The target is an SDR family oxidoreductase from Rhodopseudomonas.

Target sequence: MSGIFRDSVILITGGAAGIGRATGELLAQQGGRINILDLAADNVPAGWTAYQGSVTDDAAIASAVGDIVAREGRIDILVNNAGVSFYGSIEDGTMDDWSRVIDVNLISVARVSRLVLPHLRKSSHPAIVNIASCLAQTGLARRALYSATKGGVEALTRAMAADLVSEGIRVNCVNPGTVDTDFVRGLAAQTGRDVSEFAARQATGHMVSPDEVAHAIAYLARPGARSTIGSVLTVEAGFGQLHR

Starting minibinder sequence: SSGLSFFEILEEIGEVLLTEAEKYLAAGGSNRPVDAKEILEVLQDNPELKEEFRRLVDQVVENPGLLNDPAYQAALKAFARKVAAEIERRRARR

A model of the two together, with the target as the first chain:
């Protein structure tokens, strides 16, 4: 087994499923000690430590971070992956919906990072990787609130990187793609509805898998990525970067 | 602009299908990612699941606000788990 993350103490928010889980699995395979904070922290792989709680709950975060540090002495890598989807235009959603989604997707990056930061300073290879979205840079209809939060995460990443670079703490983000057009076209075909308008839309011919995103996160987090600071790594199969 | 609503609905539904199927199969011990083709094959080959899928899509097409409704999301996730259970059965047969 390669030891790229040997003895690294890792905290992943939203680590029980999807991108967060794929990231934990990959980093564990490379020697990492995986800790997760998730609302649904059941059935995680053996050897992980799981904390059930919300990234909007200061007490839950403090308890998880405190327990990790009591066991391990430090935190080396933080992956801010927890987030929620929201579907709607600027006219959709209550202001309570807007406050909630901003709190989970954006403010909680700050909330978790502030509590973890003193312990990252004890690491020889501290890194933060934030998960934004290709929608931080690309307009997609009926994604106003979600896109705003992910644009905020992208901007916050650059600001955090600037503030922390003199301490040797690297901060970067990954912008995963949201949808494979070929999969959506296939779903549309199952509806029995007219799909002729989908024939003109093209992106890549494959889904961006959680595993592929996990590799991008692993690159940004690894100790050898010393000069990768304040970067935005897009993993979207060309959806937002290419004119078709 | 009318086509954007249908495409976006399927984007969201597709993301839930993939996410929940991955979660379901991982809980059953699988370490293999869900292939989008597996979801499509289940829908193609299972008329009852296909009809349930059409109903779930039609509901949101008629009322897009349902995508943010917790009861609808729970129903969509329950449907995704049915699809994932069928994927699990197909993987065991092959």
């Amino acid at each position: 087994m390669s030891g790229i993350f040997r003895d690294s103490v890792i905290l992943i928010t939203g680590g029980a499923a999807g991108i967060g889980r794929a990231t934990g699995e990959l980093l564990a395979q490379q020697g990492g000690r995986i800790n997760i904070l998730d609302l649904a922290a059941d059935n995680v792989p053996a050897g992980w430590t799981a904390y059930q709680g919300s990234v909007t709950d200061d007490a839950a975060i403090a308890s998880a971070v405190g327990d990790i540090v009591a066991r391990e002495g430090r935190i080396d890598i933080l992956v801010n992956n927890a987030g929620v989807s929201f579907y709607g235009s600027i006219e959709d959603g209550t202001m309570d919906d807007w406050s909630r989604v901003i709190d989970v997707n954006l403010i909680s990056v700050a909330r978790v990072s502030r509590l973890v930061l003193p312990h990252l300073r004890k690491s020889s290879h501290p890194a933060i990787v934030n998960i934004a979205s290709c929608l931080a840079q690309t307009g997609l209809a009926r994604r106003a609130l979600y896109s705003a939060t992910k644009g905020g995460v992208e901007a916050l990443t650059r600001a955090m990187a600037a503030d922390l670079v003199s301490e040797g703490i690297r901060v970067n983000c990954v912008n995963p793609g949201t949808v494979d057009t070929d999969f959506v076209r296939g779903l549309a075909a199952q509806t029995g509805r007219d799909v002729s308008e989908f024939a003109a839309r093209q992106a890549t011919g494959h889904m961006v898998s959680p595993d592929e995103v996990a590799h991008a996160i692993a690159y940004l987090a690894r100790p050898g990525a010393r000069s990768t600071i304040g970067s935005v790594l897009t993993v979207e199969a060309g959806f937002g970067q290419l004119h078709r | 602009s009318s086509g954007l609503s249908f495409f976006e609905i399927l984007e969201e539904i597709g993301e839930v299908l993939l996410t929940e199927a991955e979660k379901y199969l991982a809980a059953g011990g699988s370490n293999r990612p869900v292939d989008a083709k597996e979801i499509l094959e289940v829908l193609q080959d299972n008329p009852e699941l296909k009809e349930e899928f059409r109903r779930l899509v039609d509901q949101v097409v008629e009322n897009p606000g349902l995508l943010n409704d917790p009861a609808y999301q729970a129903a969509l996730k329950a449907f995704a788990r049915k699809v994932a259970a069928e994927i699990e059965r197909r993987r065991a047969r092959r």

All structures and binding effects described here are computed predictions, not measurements.

Round 1 makes the mutation K50R in the binder's third helix. The starting design has no reliable pose, so Lys50 has no assignable contacts. With K50R, the binder's predicted hold on the target is essentially unchanged. Arg50 is modelled against the target's Gln190, but exchanging one long, positive side chain for another seems to add little. The starting design remains the baseline.

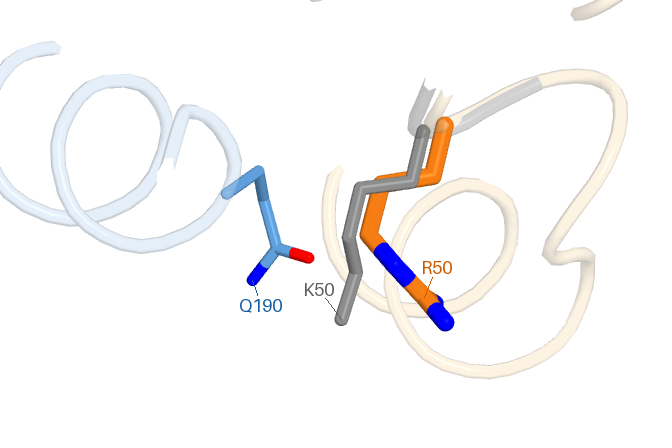
K50R beside the target's Gln190, with the old side chain in gray, the new one in orange and the target residue in blue. Throughout, dashed lines are the polar contacts of just the one model drawn; a bond that most other predictions lack is treated as absent in the text.

Round 2 pairs L40Y in the second helix with F53S in the third, neither with known contacts. On this prediction, the pair would make binding weaker, and it is dropped. The pose is unresolved, so contacts cannot explain the result or divide the blame.

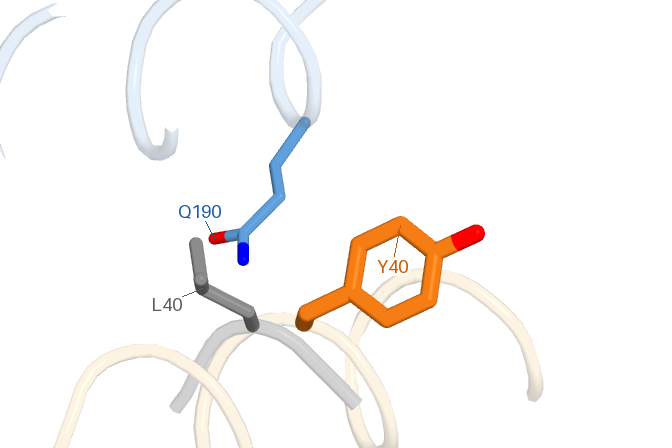
L40Y and the target's Gln190, with the old binder laid onto the new pose.

Round 3 combines A27K in the first helix with K50P in the third, again without defined partners. The pair is flagged as probably indistinguishable from the baseline in predicted binding. No dependable pose emerges to interpret, and neither mutation is kept.

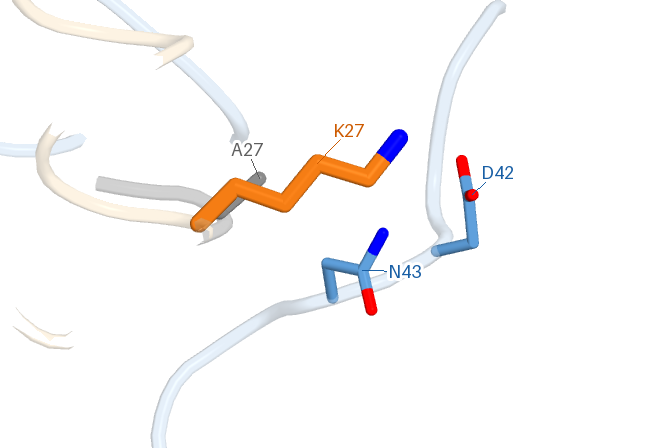
A27K with the target's Asp42 and Asn43.

Round 4 introduces F7Y in the first helix, where Phe7 has no assignable contacts. The computed verdict is that the change stabilizes binding. Tyr7 rests against the target's Val184, Phe198 and Met207 in a pose that is now defined. The ring suits this nonpolar patch, and the added hydroxyl may fix its position by hydrogen bonding. This variant becomes the baseline.

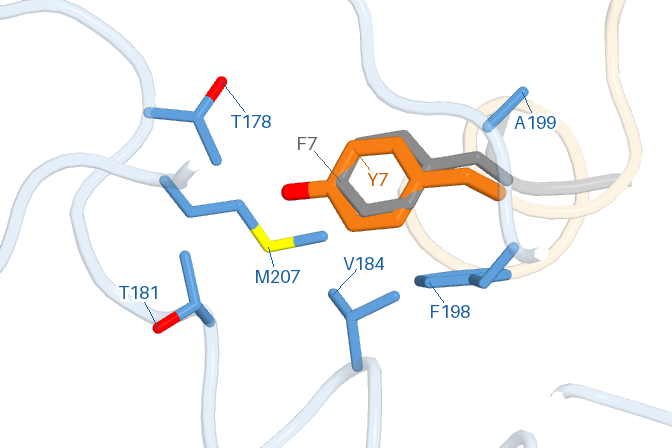
F7Y among the target's Thr178, Thr181, Val184, Phe198, Ala199 and Met207, with the old binder laid onto the new pose.

Round 5 tests A36E in the second helix, where Ala36 lies against the target's Phe183. Predicted affinity stays about the same. Glu36 meets the same ring, and the binder's Glu11 gains contact with the target's Thr178. A carboxylate presumably offers little to a nonpolar partner, and the baseline stands.

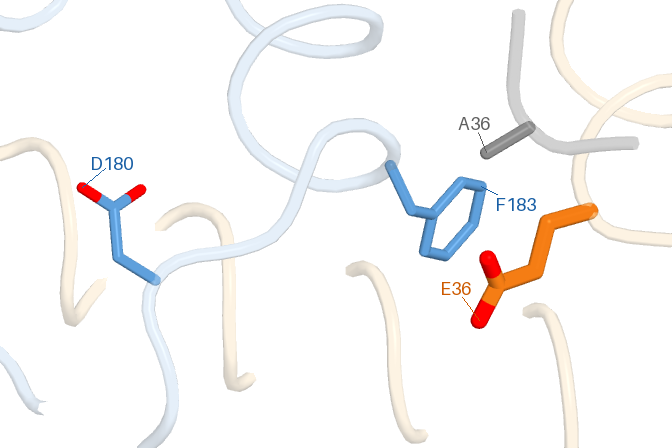
A36E with the target's Asp180 and Phe183.

Round 6 shortens two side chains through I39A and L67V. The binder's Ile39, in the second helix, contacts the target's Phe183, while Leu67, in the fourth, grazes the target's Tyr87. With both mutations, the modelled hold is little changed. Neither new residue keeps a steady contact, and the pose shifts. The binder's Glu12 loses salt bridges to the target's Arg142 and Arg143, while its Gly3, Leu4 and Glu8 find new contacts that may compensate. The pair is set aside.

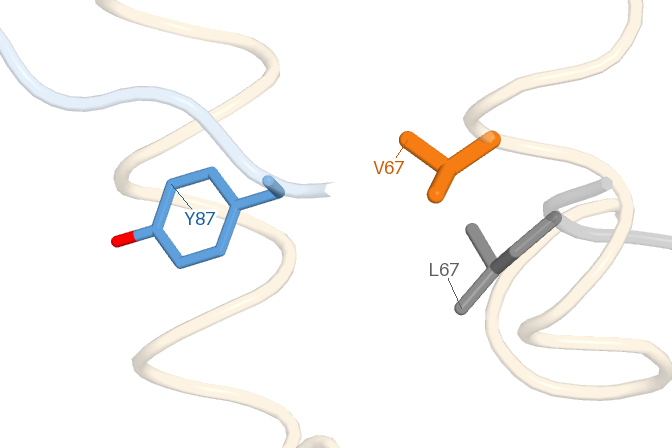
L67V beside the target's Tyr87.

Round 7 makes F6L and E15L in the first helix. Phe6 lies against the target's Thr191, Arg193 and Phe198, and Glu15 only skims the target's Ser85, Tyr87 and Arg143. On this prediction, binding would be stronger. Leu6 retains the Arg193 and Phe198 contacts, Leu15 settles against Tyr87 and Arg143, and the binder's Glu12 gains a salt bridge to the target's Arg201. Leucine plausibly covers the tyrosine ring and arginine stem better than glutamate does, although neither mutation is tested alone. Both enter the baseline.

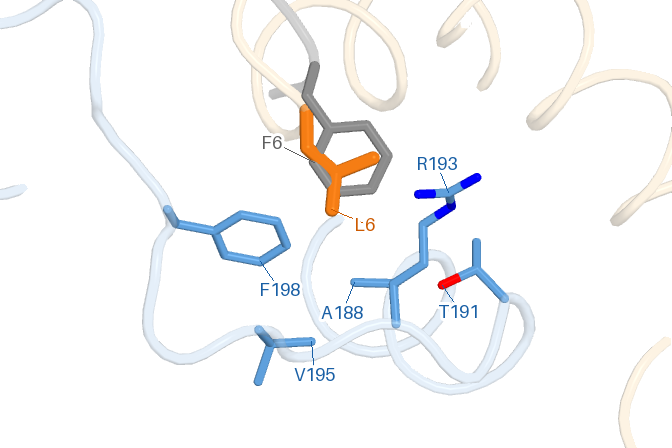
F6L among the target's Ala188, Thr191, Arg193, Val195 and Phe198.

Round 8 tries I39V, trimming a side chain that touches the target's Phe183. The prediction flags it as probably no different from the baseline. Val39 still reaches the ring, which suggests that the extra carbon is dispensable. The binder keeps Ile39.

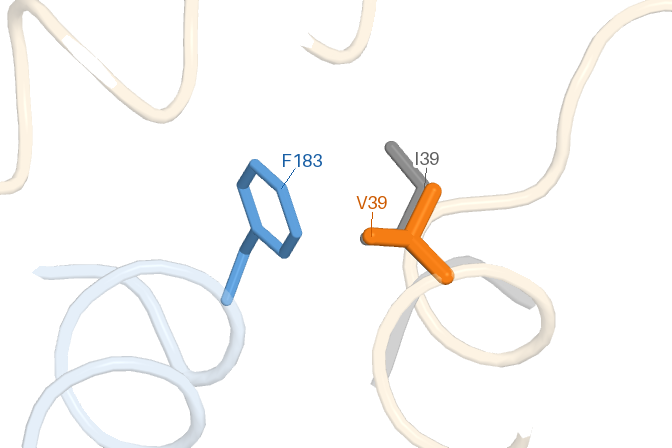
I39V beside the target's Phe183.

Round 9 places K23Q in the first helix, where Lys23 leans on the target's Asp97. The computed verdict is stabilizing for binding. Gln23 keeps that contact and adds a hydrogen bond to Asp97. Elsewhere, the binder's Leu10 meets the target's Thr191, and the Glu12 bridge to the target's Arg201 is lost. A well-placed neutral amide may serve better than a positive charge that forms no salt bridge. K23Q is carried forward.

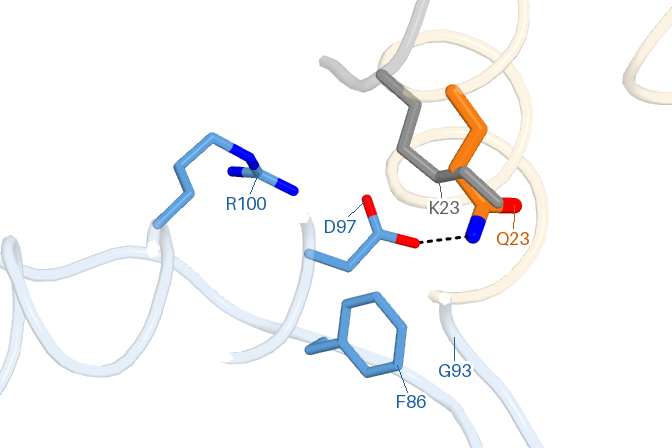
K23Q with the target's Phe86, Gly93, Asp97 and Arg100.

Round 10 combines V16I in the first helix with A36E. The old residues touch the target's Tyr87 and Phe183, respectively. Predicted affinity stays roughly level. Both new side chains keep those partners, while gains and losses elsewhere seem to cancel. Neither mutation is adopted.

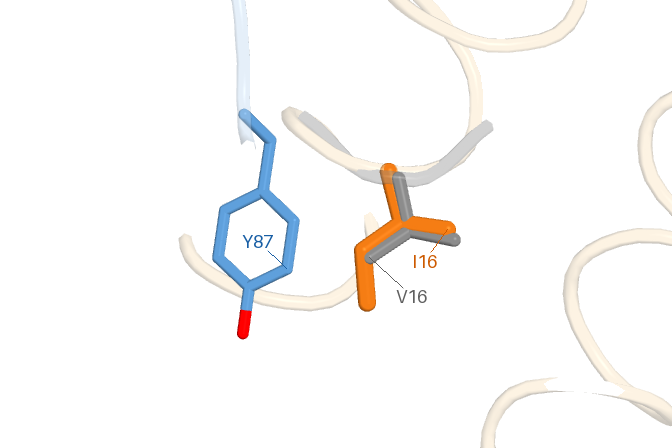
V16I beside the target's Tyr87.

Round 11 makes K37R in the second helix, where Lys37 has no lasting contact with the target. With K37R, the predicted hold is about the same. Arg37 also finds no steady partner, which probably explains the indifference, and the baseline is retained.

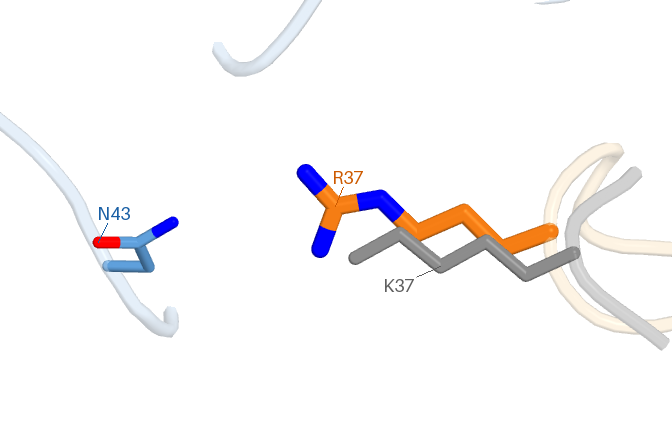
K37R with the target's Asn43.

Round 12 joins L4I, in the binder's opening loop, with F53E. Leu4 brushes the target's Arg201, and Phe53 covers the target's Leu187, Gln190 and Thr191. On this prediction, the pair would weaken binding. Ile4 makes no steady contact, Glu53 keeps only Thr191, and the binder's Leu10 loses its contact with that threonine. Replacing a well-packed ring with a charge is the likelier cause, though L4I cannot be excluded. Both are discarded.

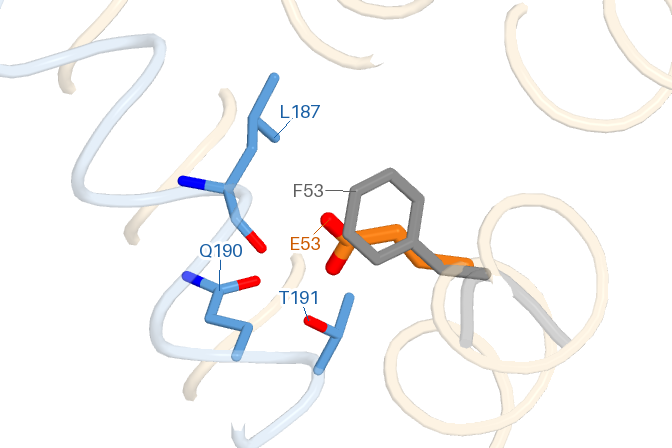
F53E with the target's Leu187, Gln190 and Thr191.

Round 13 brings together E22D, A36E, Q44H and N68D. Glu22 in the first helix and Gln44 in the second lightly touch the target's Arg100 and Gln190, respectively. Ala36 meets the target's Phe183, and Asn68, in the fourth helix, hydrogen bonds to the target's Arg142. The prediction flags this set as probably tighter than the baseline. Asp68 now forms a salt bridge with Arg142, the other three positions keep similar contacts, and the binder's Leu10 leaves the target's Thr191. The new charge pair is the most plausible explanation, especially as A36E alone appears neutral in round 5, but N68D is not isolated. All four join the baseline.

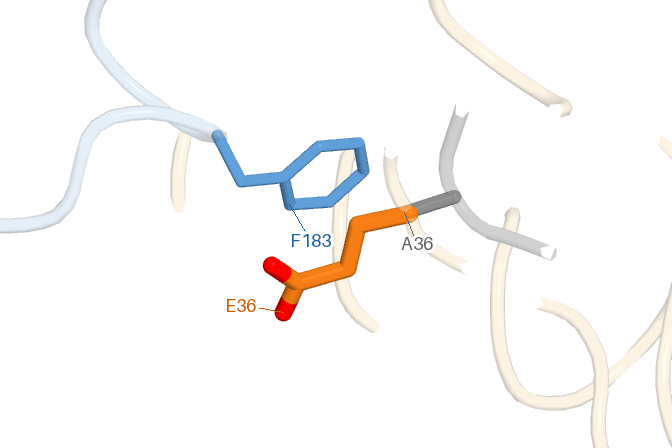
A36E beside the target's Phe183.

Round 14 enlarges two residues through G14V and L43Y. Gly14, in the first helix, just reaches the target's Phe183 and Leu187, while Leu43, in the second, rests on the target's Gln190. The computed verdict is strongly destabilizing for binding. Val14 presses against both Phe183 and Leu187, and Tyr43 touches Leu187 as well as Gln190. These added contacts do not themselves explain the large loss. One or both side chains may crowd a closely fitted surface, and the pair is rejected.

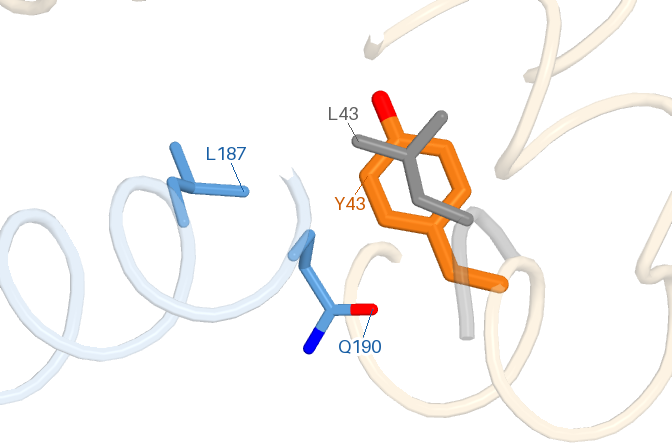
L43Y with the target's Leu187 and Gln190.

Round 15 tests V16I alone, where Val16 lies on the target's Tyr87. Predicted affinity stays much the same. Ile16 keeps that partner, while the binder's Glu8 loses its salt bridge to the target's Arg201 and the binder's Val61 leaves the target's Arg193. The extra carbon appears to bring no net benefit, and valine stays.

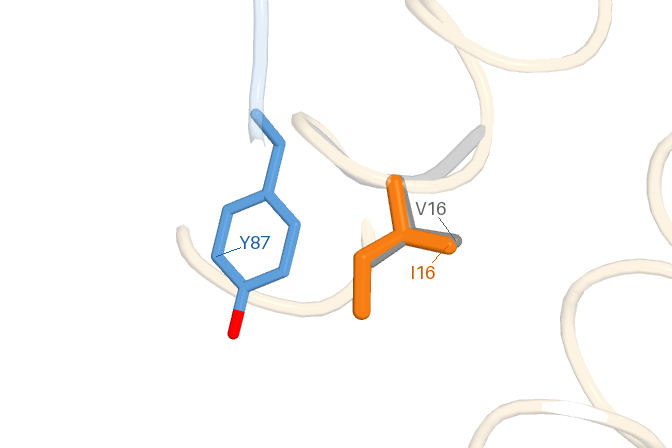
V16I with the target's Tyr87.

The best design overall comes from round 13 and is predicted to bind far better than the start. It carries F6L, F7Y, E15L, E22D, K23Q, A36E, Q44H and N68D.

Final sequence: SSGLSLYEILEEIGLVLLTEADQYLAAGGSNRPVDEKEILEVLHDNPELKEEFRRLVDQVVENPGLLDDPAYQAALKAFARKVAAEIERRRARR

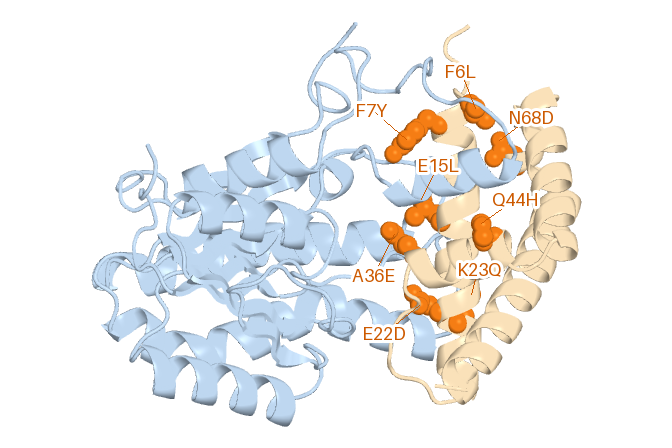
The whole final complex, with the target in pale blue, the binder in pale orange and side chains that differ from the start as orange spheres.

The predictions favor a binder whose first helix supplies fitted nonpolar surfaces and well-placed polar groups. Tyrosine is preferred over phenylalanine at binder position 7. In the final, confidently modelled interface, it sits against the target's Val184, Phe198 and Met207 and hydrogen bonds to the target backbone at Val179 and Thr181. Leucine at position 15, introduced together with leucine at 6, suits the target's Tyr87, as does valine or isoleucine at 16. Glutamine at 23 is favored over lysine opposite the target's Asp97.

Around this core, the models pair acidic binder residues with target arginines: Glu8 with Arg201, Glu12 with Arg143, Asp58 with Arg193 and Asp68 with Arg142. The target helix spanning Phe183 to Thr191 is met by the binder's nonpolar Leu18, Leu40, Leu43 and Phe53, while binder positions 36, 37 and 39 tolerate the changes tried.

What to avoid is inferred from paired mutations only: a small polar or charged residue at binder position 53, and added bulk at 14, 40 or 43. Against this target helix, the predictions favor keeping phenylalanine at 53, leucines at 40 and 43, and glycine at 14.